# Reading an antibody's grip on Flowering locus T

Target, Flowering locus T from flowering plants (Mesangiospermae): MPSTSRNPLVVGRVIGEVIDPFECSIPFRVSYGNREVNNGCELKPSQVVNQPRVTVGGDDLRNFYTLVLVDPDAPSPSNPNSREYLHWLVTDIPATTGASFGNEVVSYESPRPTMGIHRFVFVLFRQQYRQRVYAPGWRQNFNTREFAELYNLGLPAAAVFFNCQRETGSGGRTF
Starting binder, an antibody Fv with heavy and light variable domains: VH: QVKLVQSGAEVKKPGASVKVSCKASGYDFLDYLIAWVRQAPGQGLEWIGEIDPESGEANYAQKFQGRATMTADTSTSTVYMELSSLRSEDTAVYYCARRAHTFLVFRVWGQGTTVTVSS VL: DIQMTQSPSSLSASVGDRVTITCQASQDIKYYLNWYQQKPGKAPKLLIYYIDILRSGVPSRFSGSGSGTDYTFTISSLQPEDIATYYCQQHTYSTSTFGGGTKVEIK

The two are predicted to dock like this:
Amino acid sequence: MPSTSRNPLVVGRVIGEVIDPFECSIPFRVSYGNREVNNGCELKPSQVVNQPRVTVGGDDLRNFYTLVLVDPDAPSPSNPNSREYLHWLVTDIPATTGASFGNEVVSYESPRPTMGIHRFVFVLFRQQYRQRVYAPGWRQNFNTREFAELYNLGLPAAAVFFNCQRETGSGGRTF
Amino acid sequence: QVKLVQSGAEVKKPGASVKVSCKASGYDFLDYLIAWVRQAPGQGLEWIGEIDPESGEANYAQKFQGRATMTADTSTSTVYMELSSLRSEDTAVYYCARRAHTFLVFRVWGQGTTVTVSS
Amino acid sequence: DIQMTQSPSSLSASVGDRVTITCQASQDIKYYLNWYQQKPGKAPKLLIYYIDILRSGVPSRFSGSGSGTDYTFTISSLQPEDIATYYCQQHTYSTSTFGGGTKVEIK
Repeated sequence: MPSTSRNPLVVGRVIGEVIDPFECSIPFRVSYGNREVNNGCELKPSQVVNQPRVTVGGDDLRNFYTLVLVDPDAPSPSNPNSREYLHWLVTDIPATTGASFGNEVVSYESPRPTMGIHRFVFVLFRQQYRQRVYAPGWRQNFNTREFAELYNLGLPAAAVFFNCQRETGSGGRTF
Repeated sequence: QVKLVQSGAEVKKPGASVKVSCKASGYDFLDYLIAWVRQAPGQGLEWIGEIDPESGEANYAQKFQGRATMTADTSTSTVYMELSSLRSEDTAVYYCARRAHTFLVFRVWGQGTTVTVSS
Repeated sequence: DIQMTQSPSSLSASVGDRVTITCQASQDIKYYLNWYQQKPGKAPKLLIYYIDILRSGVPSRFSGSGSGTDYTFTISSLQPEDIATYYCQQHTYSTSTFGGGTKVEIK
């Protein structure tokens, strides 16, 4: 019996809790060092300290993309009252390039969960045109759906997520 | 479909209280705040306040502090606004409107509730 | 609370005219400035938010500009369907204030 889709974004409830169902329409890769983010993979906080390399496919430099990185599980999955926490917002990313060619509206803040396993969700939207995007006053309670509606971004063009939790066994937890 | 549906018209005497409801549907009630805005006949828009249904915390314009009280019932996805010690100048159409926590705009409005205060 | 002074309170113009409405805030409100259109008997309708971002479906003859405390709303070529009252609104993270409104009529 099909339990649902085997789509990791559905299984991980990224579709549903952060974004609506969409058709992936552009190649999109996110890498931390030599580690590519695959849906549902686990990465440690020490592996995601610095902003990742982001590659956006396509074939027309005149198409622009907006990238968000959010944590729907902040401050903890059992009580996510800061859902969603905005970790990174980059706009005007030309197709065929990456996040470093875009306009960084909200700087990358490294994932550092303190309780439970958090999903860290990259969402890529196709822009209809270059546009000014204003940084929110704070990172807590970012609403990806409302953001997309306000800036006329439509449904996502691509998305990927990883799981991350507090590192243990290296001295931090024993206190 | 995102909708805000308000309770029906009210007629009250000076000194009474009125309680207006705003029932939300088509979205996650806890992800958005509900604001109240009124408009007296022939007058402009006046923001009364807003409530965060998740925390139950509300903020009020200085003019309404002490007279307006907002509450949220998460089980029915409904926000209430109560205005006490009514005067004739409280006669107005009362609107609810929705905004996200970090986006300070009212894209979705209720249909309005007419409150008439007359002796 | 932040005061919003909107002017003029009313204006009359011909079809095709450029119409300008201004709002002045009592303090710096950054980009937190929105514009609404209201027709009689209807709830307000958001046209422009955050100074100059047009809501989807709003005609391009509407525009906004400004910074700090001084903001302007413009209809580049007034149309008959633009008869309405227009309101500016500022919103901080805790409170909001509307301007007094500008009634726009065709002469």

Flowering locus T is best known as a mobile signal that prompts plants to flower. Every structure here is a model and every effect on binding is a computed estimate; no experiment stands behind either. H: marks the binder's heavy chain and L: its light chain, residues are numbered sequentially along each chain, and residues without a prefix belong to the target.

Where does the antibody sit? On one side lies a helix carrying Glu146, Phe147, Glu149, Leu150 and Tyr151. Beside it run loops with Arg132, Tyr134 and the stretch from Ala135 to Asn143. So the surface offers acid, grease and exposed backbone together. The heavy chain's third loop, CDR-H3, covers much of the helix, while the light chain leans on Tyr134 and its neighbours. What does each part of this surface ask of the binder?

## H:Thr102Arg

H:Thr102 sits in CDR-H3, resting against Trp138. Suppose a long, positively charged side chain takes its place. Does the H:Thr102Arg candidate lose or gain affinity relative to the starting design?

It is predicted to lose affinity, by a large margin, so the start remains the best design so far. Yet Arg102 touches Pro136, Trp138 and Gln140, and hydrogen-bonds to the backbone of Gln140. The added contacts don't explain the loss; perhaps a bulky charge simply suits this spot beside Trp138 poorly.

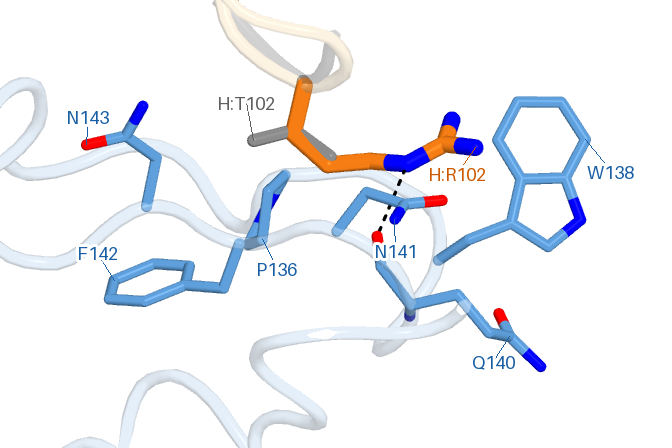
H:Thr102Arg near Pro136, Trp138 and Gln140, with the old side chain in gray, the new one in orange and the target's residues in blue. These views use one predicted model apiece and draw its polar contacts as dashes; the text follows the consensus of the predictions, so the two can differ.

## H:Thr102Val + L:Tyr32Asp

Return to H:Thr102, still against Trp138, and try a greasy side chain of similar size. At the same time L:Tyr32 in CDR-L1, which only grazes Gly137, becomes acidic. How would you characterise the effect of this pair on binding?

Neutral: predicted binding is about the same, and the start stays in place. Val102 reaches Pro136, Trp138 and Phe142, while Asp32 loses touch with the target. A small, uncharged residue at 102 probably fits here, though the paired result cannot separate the two replacements.

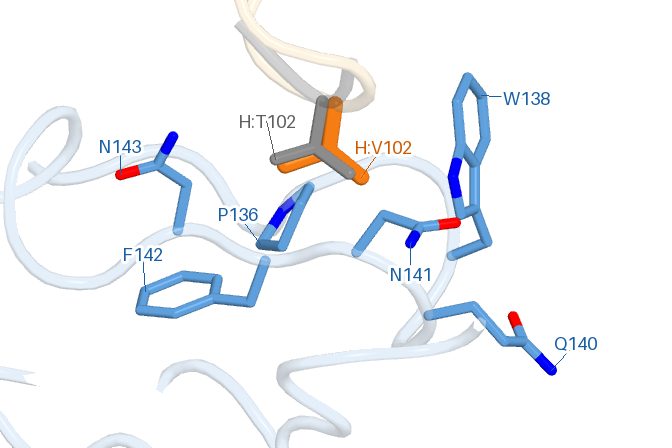
H:Thr102Val near Pro136, Trp138 and Phe142.

## H:Phe103Val + L:Tyr93Ser

H:Phe103, in CDR-H3, lies against Phe142, Asn143, Glu146, Phe147 and Leu150. L:Tyr93, in CDR-L3, touches Gly137 and Trp138 and hydrogen-bonds to Gly137's backbone. Both now shrink. Is this candidate a better binder than the best design so far?

No, it is predicted to be a much poorer binder, and the start is kept. Val103 retains only Glu146 and Leu150; Ser93 retains only Trp138. Lost aromatic bulk is a likely cause, but this pair does not say which position matters more.

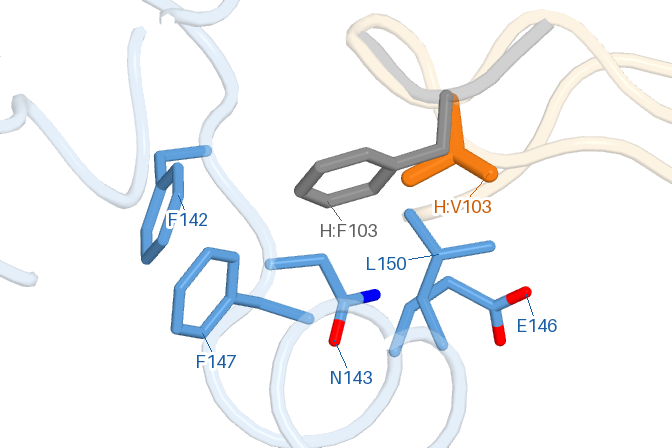
H:Phe103Val beside Phe142, Asn143, Glu146, Phe147 and Leu150.

## H:Arg107Asn + L:Ile53Leu

At the far end of CDR-H3, H:Arg107 forms salt bridges with Glu146 and Glu149. L:Ile53, in CDR-L2, rests on Tyr134 and Tyr151. One replacement removes a charge; the other swaps one greasy side chain for another. Should the pair be considered a gain-of-binding candidate?

No, it is predicted to lose binding heavily, and the start stands. Asn107 keeps just a hydrogen bond to Glu146, whereas Leu53 touches the same two tyrosines as before. The missing positive charge is the natural suspect, though not isolated here.

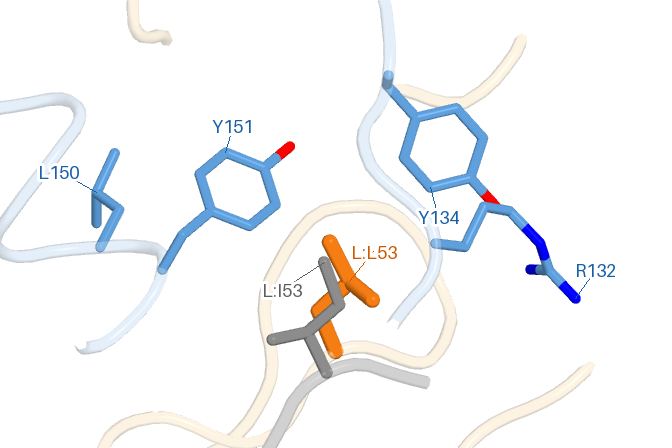
L:Ile53Leu near Tyr134 and Tyr151.

## L:Tyr31Asp + L:Ser56Ala

L:Tyr31, in CDR-L1, lies against Tyr134 and hydrogen-bonds to the backbone of Ala135. L:Ser56, in CDR-L2, just brushes Asn152. Up, down or flat: where does predicted binding go after both are replaced?

Down, by a plain margin, leaving the start as the best design so far. Asp31 still touches Tyr134 but gives up the bond to Ala135, while Ala56 settles more firmly against Asn152. The smaller, charged residue at 31 may be the weaker partner for Tyr134, but the pair leaves that open.

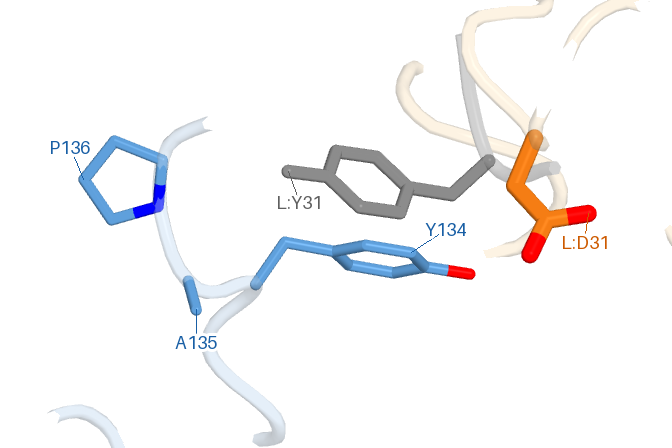
L:Tyr31Asp near Tyr134 and Ala135.

## L:Tyr93Met

Now L:Tyr93 changes alone. It contacts Gly137 and Trp138 and bonds to Gly137's backbone; methionine is flexible and greasy, without the hydroxyl. How does this candidate compare with the best design so far in its affinity for the target?

It is predicted to match the reference closely, and the start is retained. Met93 holds on to Trp138 but leaves Gly137, while the neighbouring H:Leu104 gains contact with Trp138. Greasy contact with that tryptophan may be enough to offset the lost hydrogen bond.

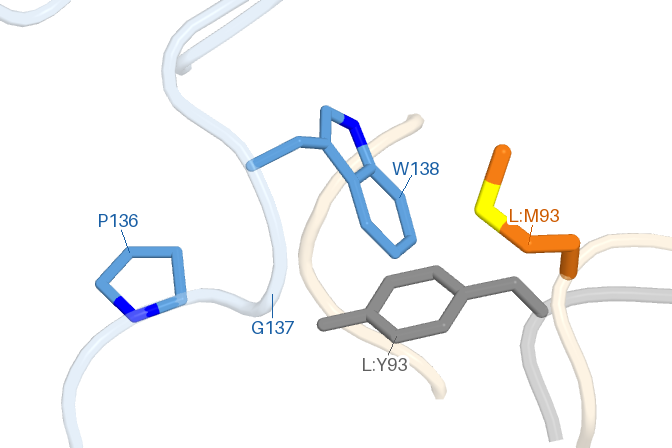
L:Tyr93Met near Gly137 and Trp138.

## H:Arg98Gly + H:Ala100Arg

Two CDR-H3 positions face Glu146: H:Arg98 through a salt bridge, H:Ala100 through close contact. What if the arginine disappears from 98 and another appears at 100? Does the candidate lose or gain affinity?

It is predicted to lose affinity, and the drop is large; the start holds its place. Neither new residue can be placed reliably in the model, so no contacts can be read from them. Perhaps a positive charge at 100 cannot stand in for the one at 98, but the joint result does not prove it.

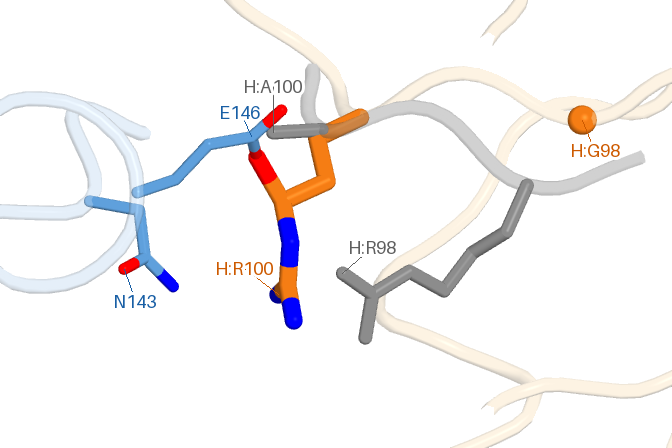
H:Arg98Gly and H:Ala100Arg near Asn143 and Glu146.

## H:Glu54Gln + H:Thr102Asn

H:Glu54, in CDR-H2, just grazes Asn81, and here it trades its charge for an amide. H:Thr102, against Trp138, also receives an amide. What is the effect on binding?

Favourable: binding is predicted to improve plainly. Both replacements carry forward in a new best design. Gln54 makes fuller contact with Asn81, and Asn102 touches Trp138 and Phe142 while hydrogen-bonding to the backbones of Trp138 and Gln140. A compact polar side chain plausibly suits that exposed backbone, although the two changes share the credit.

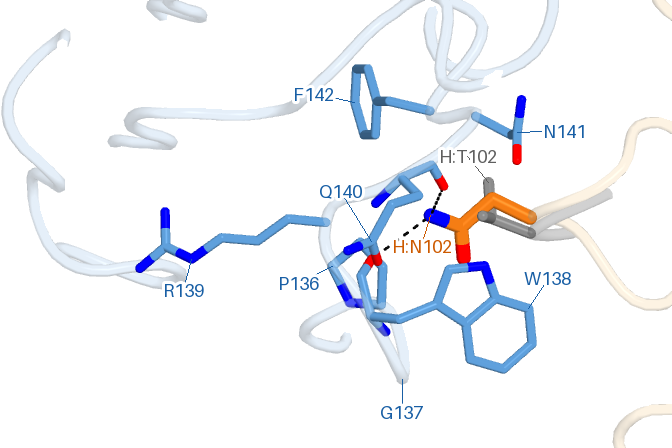
H:Thr102Asn near Trp138, Gln140 and Phe142.

## H:Tyr32Arg

H:Tyr32, in CDR-H1, hydrogen-bonds to Asn143 and Glu146 and lies against Glu146. Arginine would put a positive charge beside that acid. Is this candidate a better binder than the best design so far?

No, it is predicted to be a far poorer one, so the design with Gln54 and Asn102 stays. Arg32 does form a salt bridge with Glu146, but its bond to Asn143 goes, as do contacts made by H:Gln54, H:Ala100 and H:Val105. The new charge pair evidently does not compensate in the model, and the contacts give only a partial account.

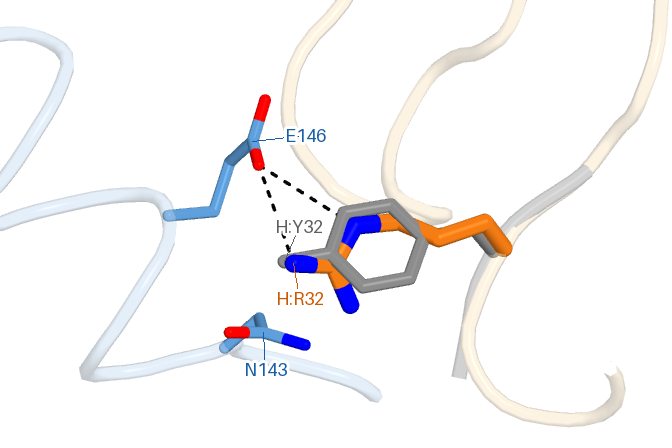
H:Tyr32Arg near Asn143 and Glu146.

## L:Asp52Thr

L:Asp52, in CDR-L2, makes a salt bridge with Arg132 and a hydrogen bond to Tyr134. Threonine is polar but uncharged. Should this be considered a gain-of-binding candidate?

No, it is predicted to lose binding, plainly rather than drastically, and the best design is unchanged. Thr52 holds no lasting contact. Bonds from H:Asn102 and L:Tyr93 to Gly137's backbone appear elsewhere, but do not make up the difference. The likely reason is the loss of a negative charge opposite Arg132.

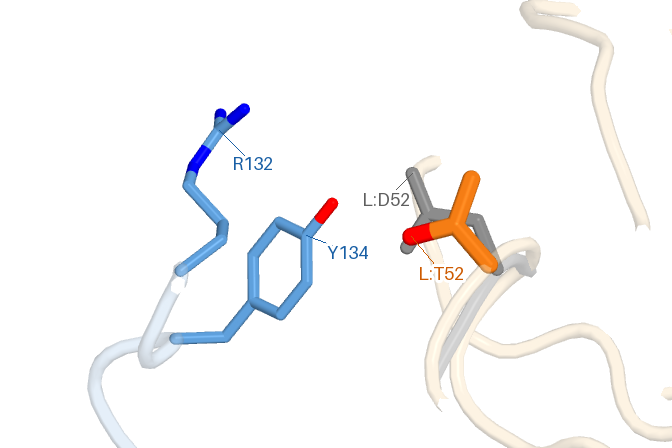
L:Asp52Thr near Arg132 and Tyr134.

## H:Arg107Tyr

H:Arg107, with its salt bridges to Glu146 and Glu149, now changes alone, to a large aromatic residue that can still hydrogen-bond. Up, down or flat?

Down, and far down, in the prediction; Arg107 is kept. Tyr107 stays against Glu149 and hydrogen-bonds to it, but both salt bridges vanish. Size and polarity seem a poor substitute for positive charge beside two acids.

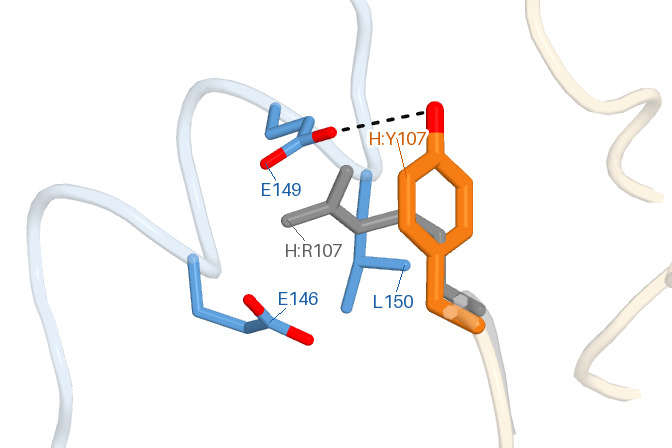
H:Arg107Tyr near Glu146 and Glu149.

## H:His101Lys

H:His101, in CDR-H3, rests against Asn141. Lysine swaps its ring for a long, positively charged chain. How does the candidate compare with the best design so far?

It is predicted to outperform the reference by a plain margin, so Lys101 joins Gln54 and Asn102 in the new best design. Lys101 touches the same Asn141, while H:Ala100 leaves Asn143 and H:Val105 leaves Leu150. These contacts do not explain the gain.

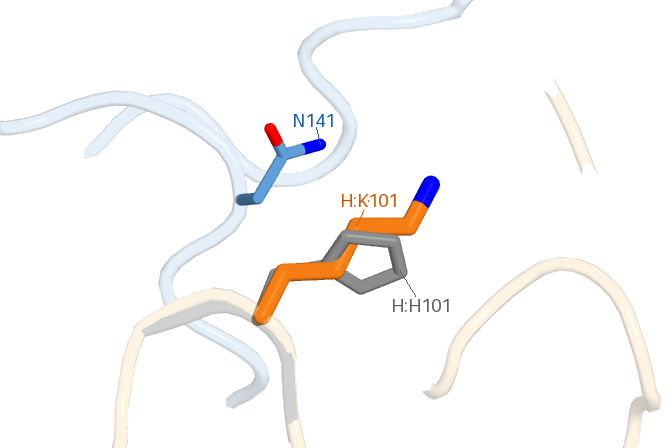
H:His101Lys near Asn141.

## L:Tyr31Ala

L:Tyr31 contacts Tyr134 and hydrogen-bonds to Ala135's backbone. This time it is cut back, alone, to a small side chain. Does the candidate lose or gain affinity?

It is predicted to lose affinity, a plain setback, and Tyr31 stays. Ala31 still meets Tyr134 but cannot make the side-chain bond to Ala135. Losing the ring and its hydroxyl probably costs more than L:Tyr93's renewed contact and bond with Gly137 return.

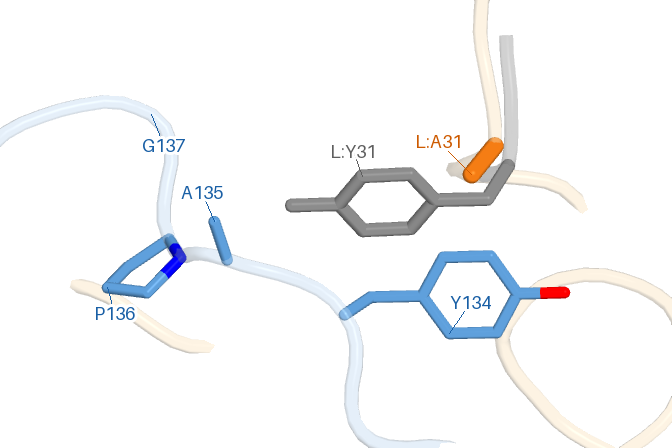
L:Tyr31Ala near Tyr134 and Ala135.

## H:Phe103Ser

H:Phe103 lies among Phe142, Glu146, Phe147 and Leu150. Serine, small and polar, replaces it alone. How would you characterise the effect?

Unfavourable: predicted binding plainly suffers, and Phe103 remains. Ser103 only skims Glu146 and Leu150, and H:Leu104 loses Trp138. A small polar group likely leaves this greasy patch poorly covered.

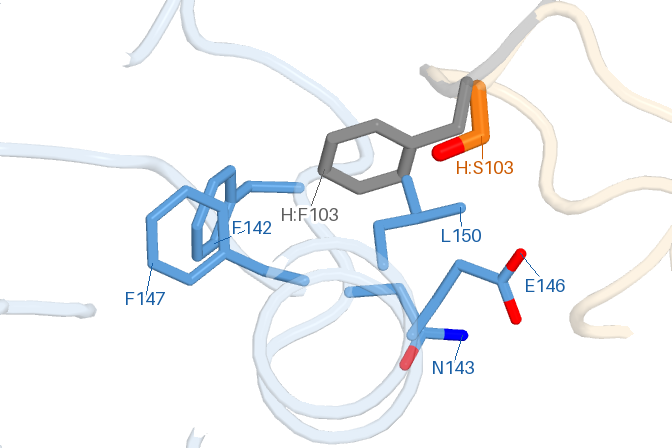
H:Phe103Ser beside Phe142, Glu146, Phe147 and Leu150.

## H:Asp28Pro

H:Asp28 belongs to CDR-H1 but has no lasting contact with the target. Proline removes its charge and stiffens the chain. Is the result a better binder?

No, the two are predicted to be on par, and the best design keeps Asp28. Pro28 makes no lasting contact either, which probably explains the indifference.

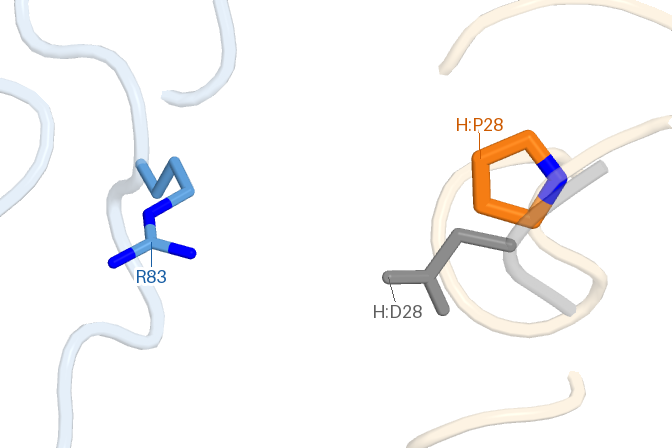
H:Asp28Pro, with the target's Arg83 drawn.

## H:Tyr32Lys + H:Lys101Asn

H:Tyr32 now hydrogen-bonds to Asn143, and H:Lys101 rests against Asn141. One position gains a positive charge while the other gives one up. Should this pair be considered a gain-of-binding candidate?

No, it is predicted to lose binding by a large margin, and both original residues stay. Lys32 merely grazes Asn143 and Glu146; Asn101 keeps Asn141 and adds a hydrogen bond to Trp138. Losing the tyrosine is a plausible cause, but Asn101's share is unknown.

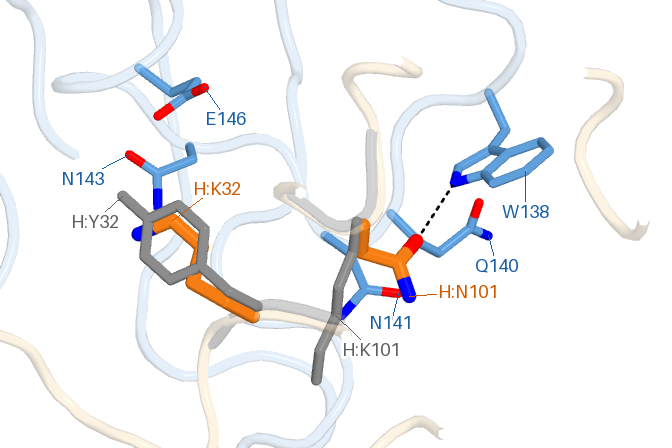
H:Tyr32Lys and H:Lys101Asn near Trp138, Asn141, Asn143 and Glu146.

## The design that remains

The overall best is the start plus H:Glu54Gln, H:Thr102Asn and H:His101Lys, and its predicted binding is far better than the start's.

Final binder: VH: QVKLVQSGAEVKKPGASVKVSCKASGYDFLDYLIAWVRQAPGQGLEWIGEIDPQSGEANYAQKFQGRATMTADTSTSTVYMELSSLRSEDTAVYYCARRAKNFLVFRVWGQGTTVTVSS VL: DIQMTQSPSSLSASVGDRVTITCQASQDIKYYLNWYQQKPGKAPKLLIYYIDILRSGVPSRFSGSGSGTDYTFTISSLQPEDIATYYCQQHTYSTSTFGGGTKVEIK

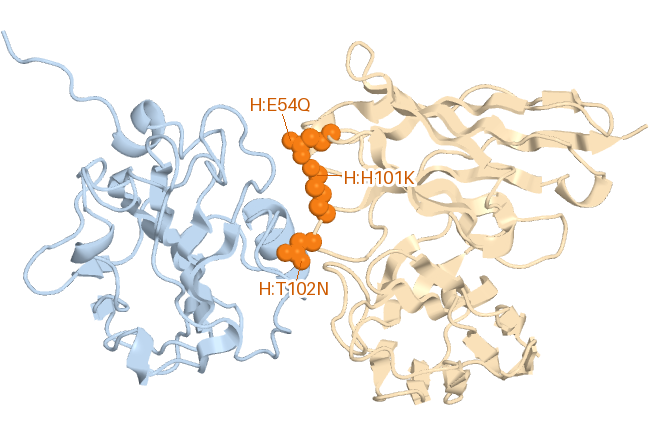
The whole final complex, with the target in pale blue, the binder in pale orange and the side chains that differ from the start as orange spheres.

## What this target wants from a binder

What do the predictions favor? Opposite Glu146 and Glu149, positive charge in the right place: Arg107 stands out, since tyrosine there costs a great deal. Arg98 also pairs with Glu146, but was tested only alongside a change at 100. Charge alone is not enough, because arginine at H:32 fares badly where tyrosine serves.

Against Phe142, Phe147 and Leu150, keep a large aromatic at H:103; serine loses, and valine did so in company. Beside Trp138, H:102 favors a small, uncharged side chain over arginine. Asparagine can also bond to the backbone there, though its gain came together with Gln54. At H:101, lysine is preferred to histidine for reasons the contacts leave unclear.

On the light chain, keep Tyr31 for Tyr134 and Ala135, and an acid at 52 for Arg132. L:93 accepts methionine in place of tyrosine, so greasy contact with Trp138 may suffice. Avoid stripping charge from the salt bridges or shrinking the aromatics at H:103 and L:31, and expect little from H:28, which stands clear of the target.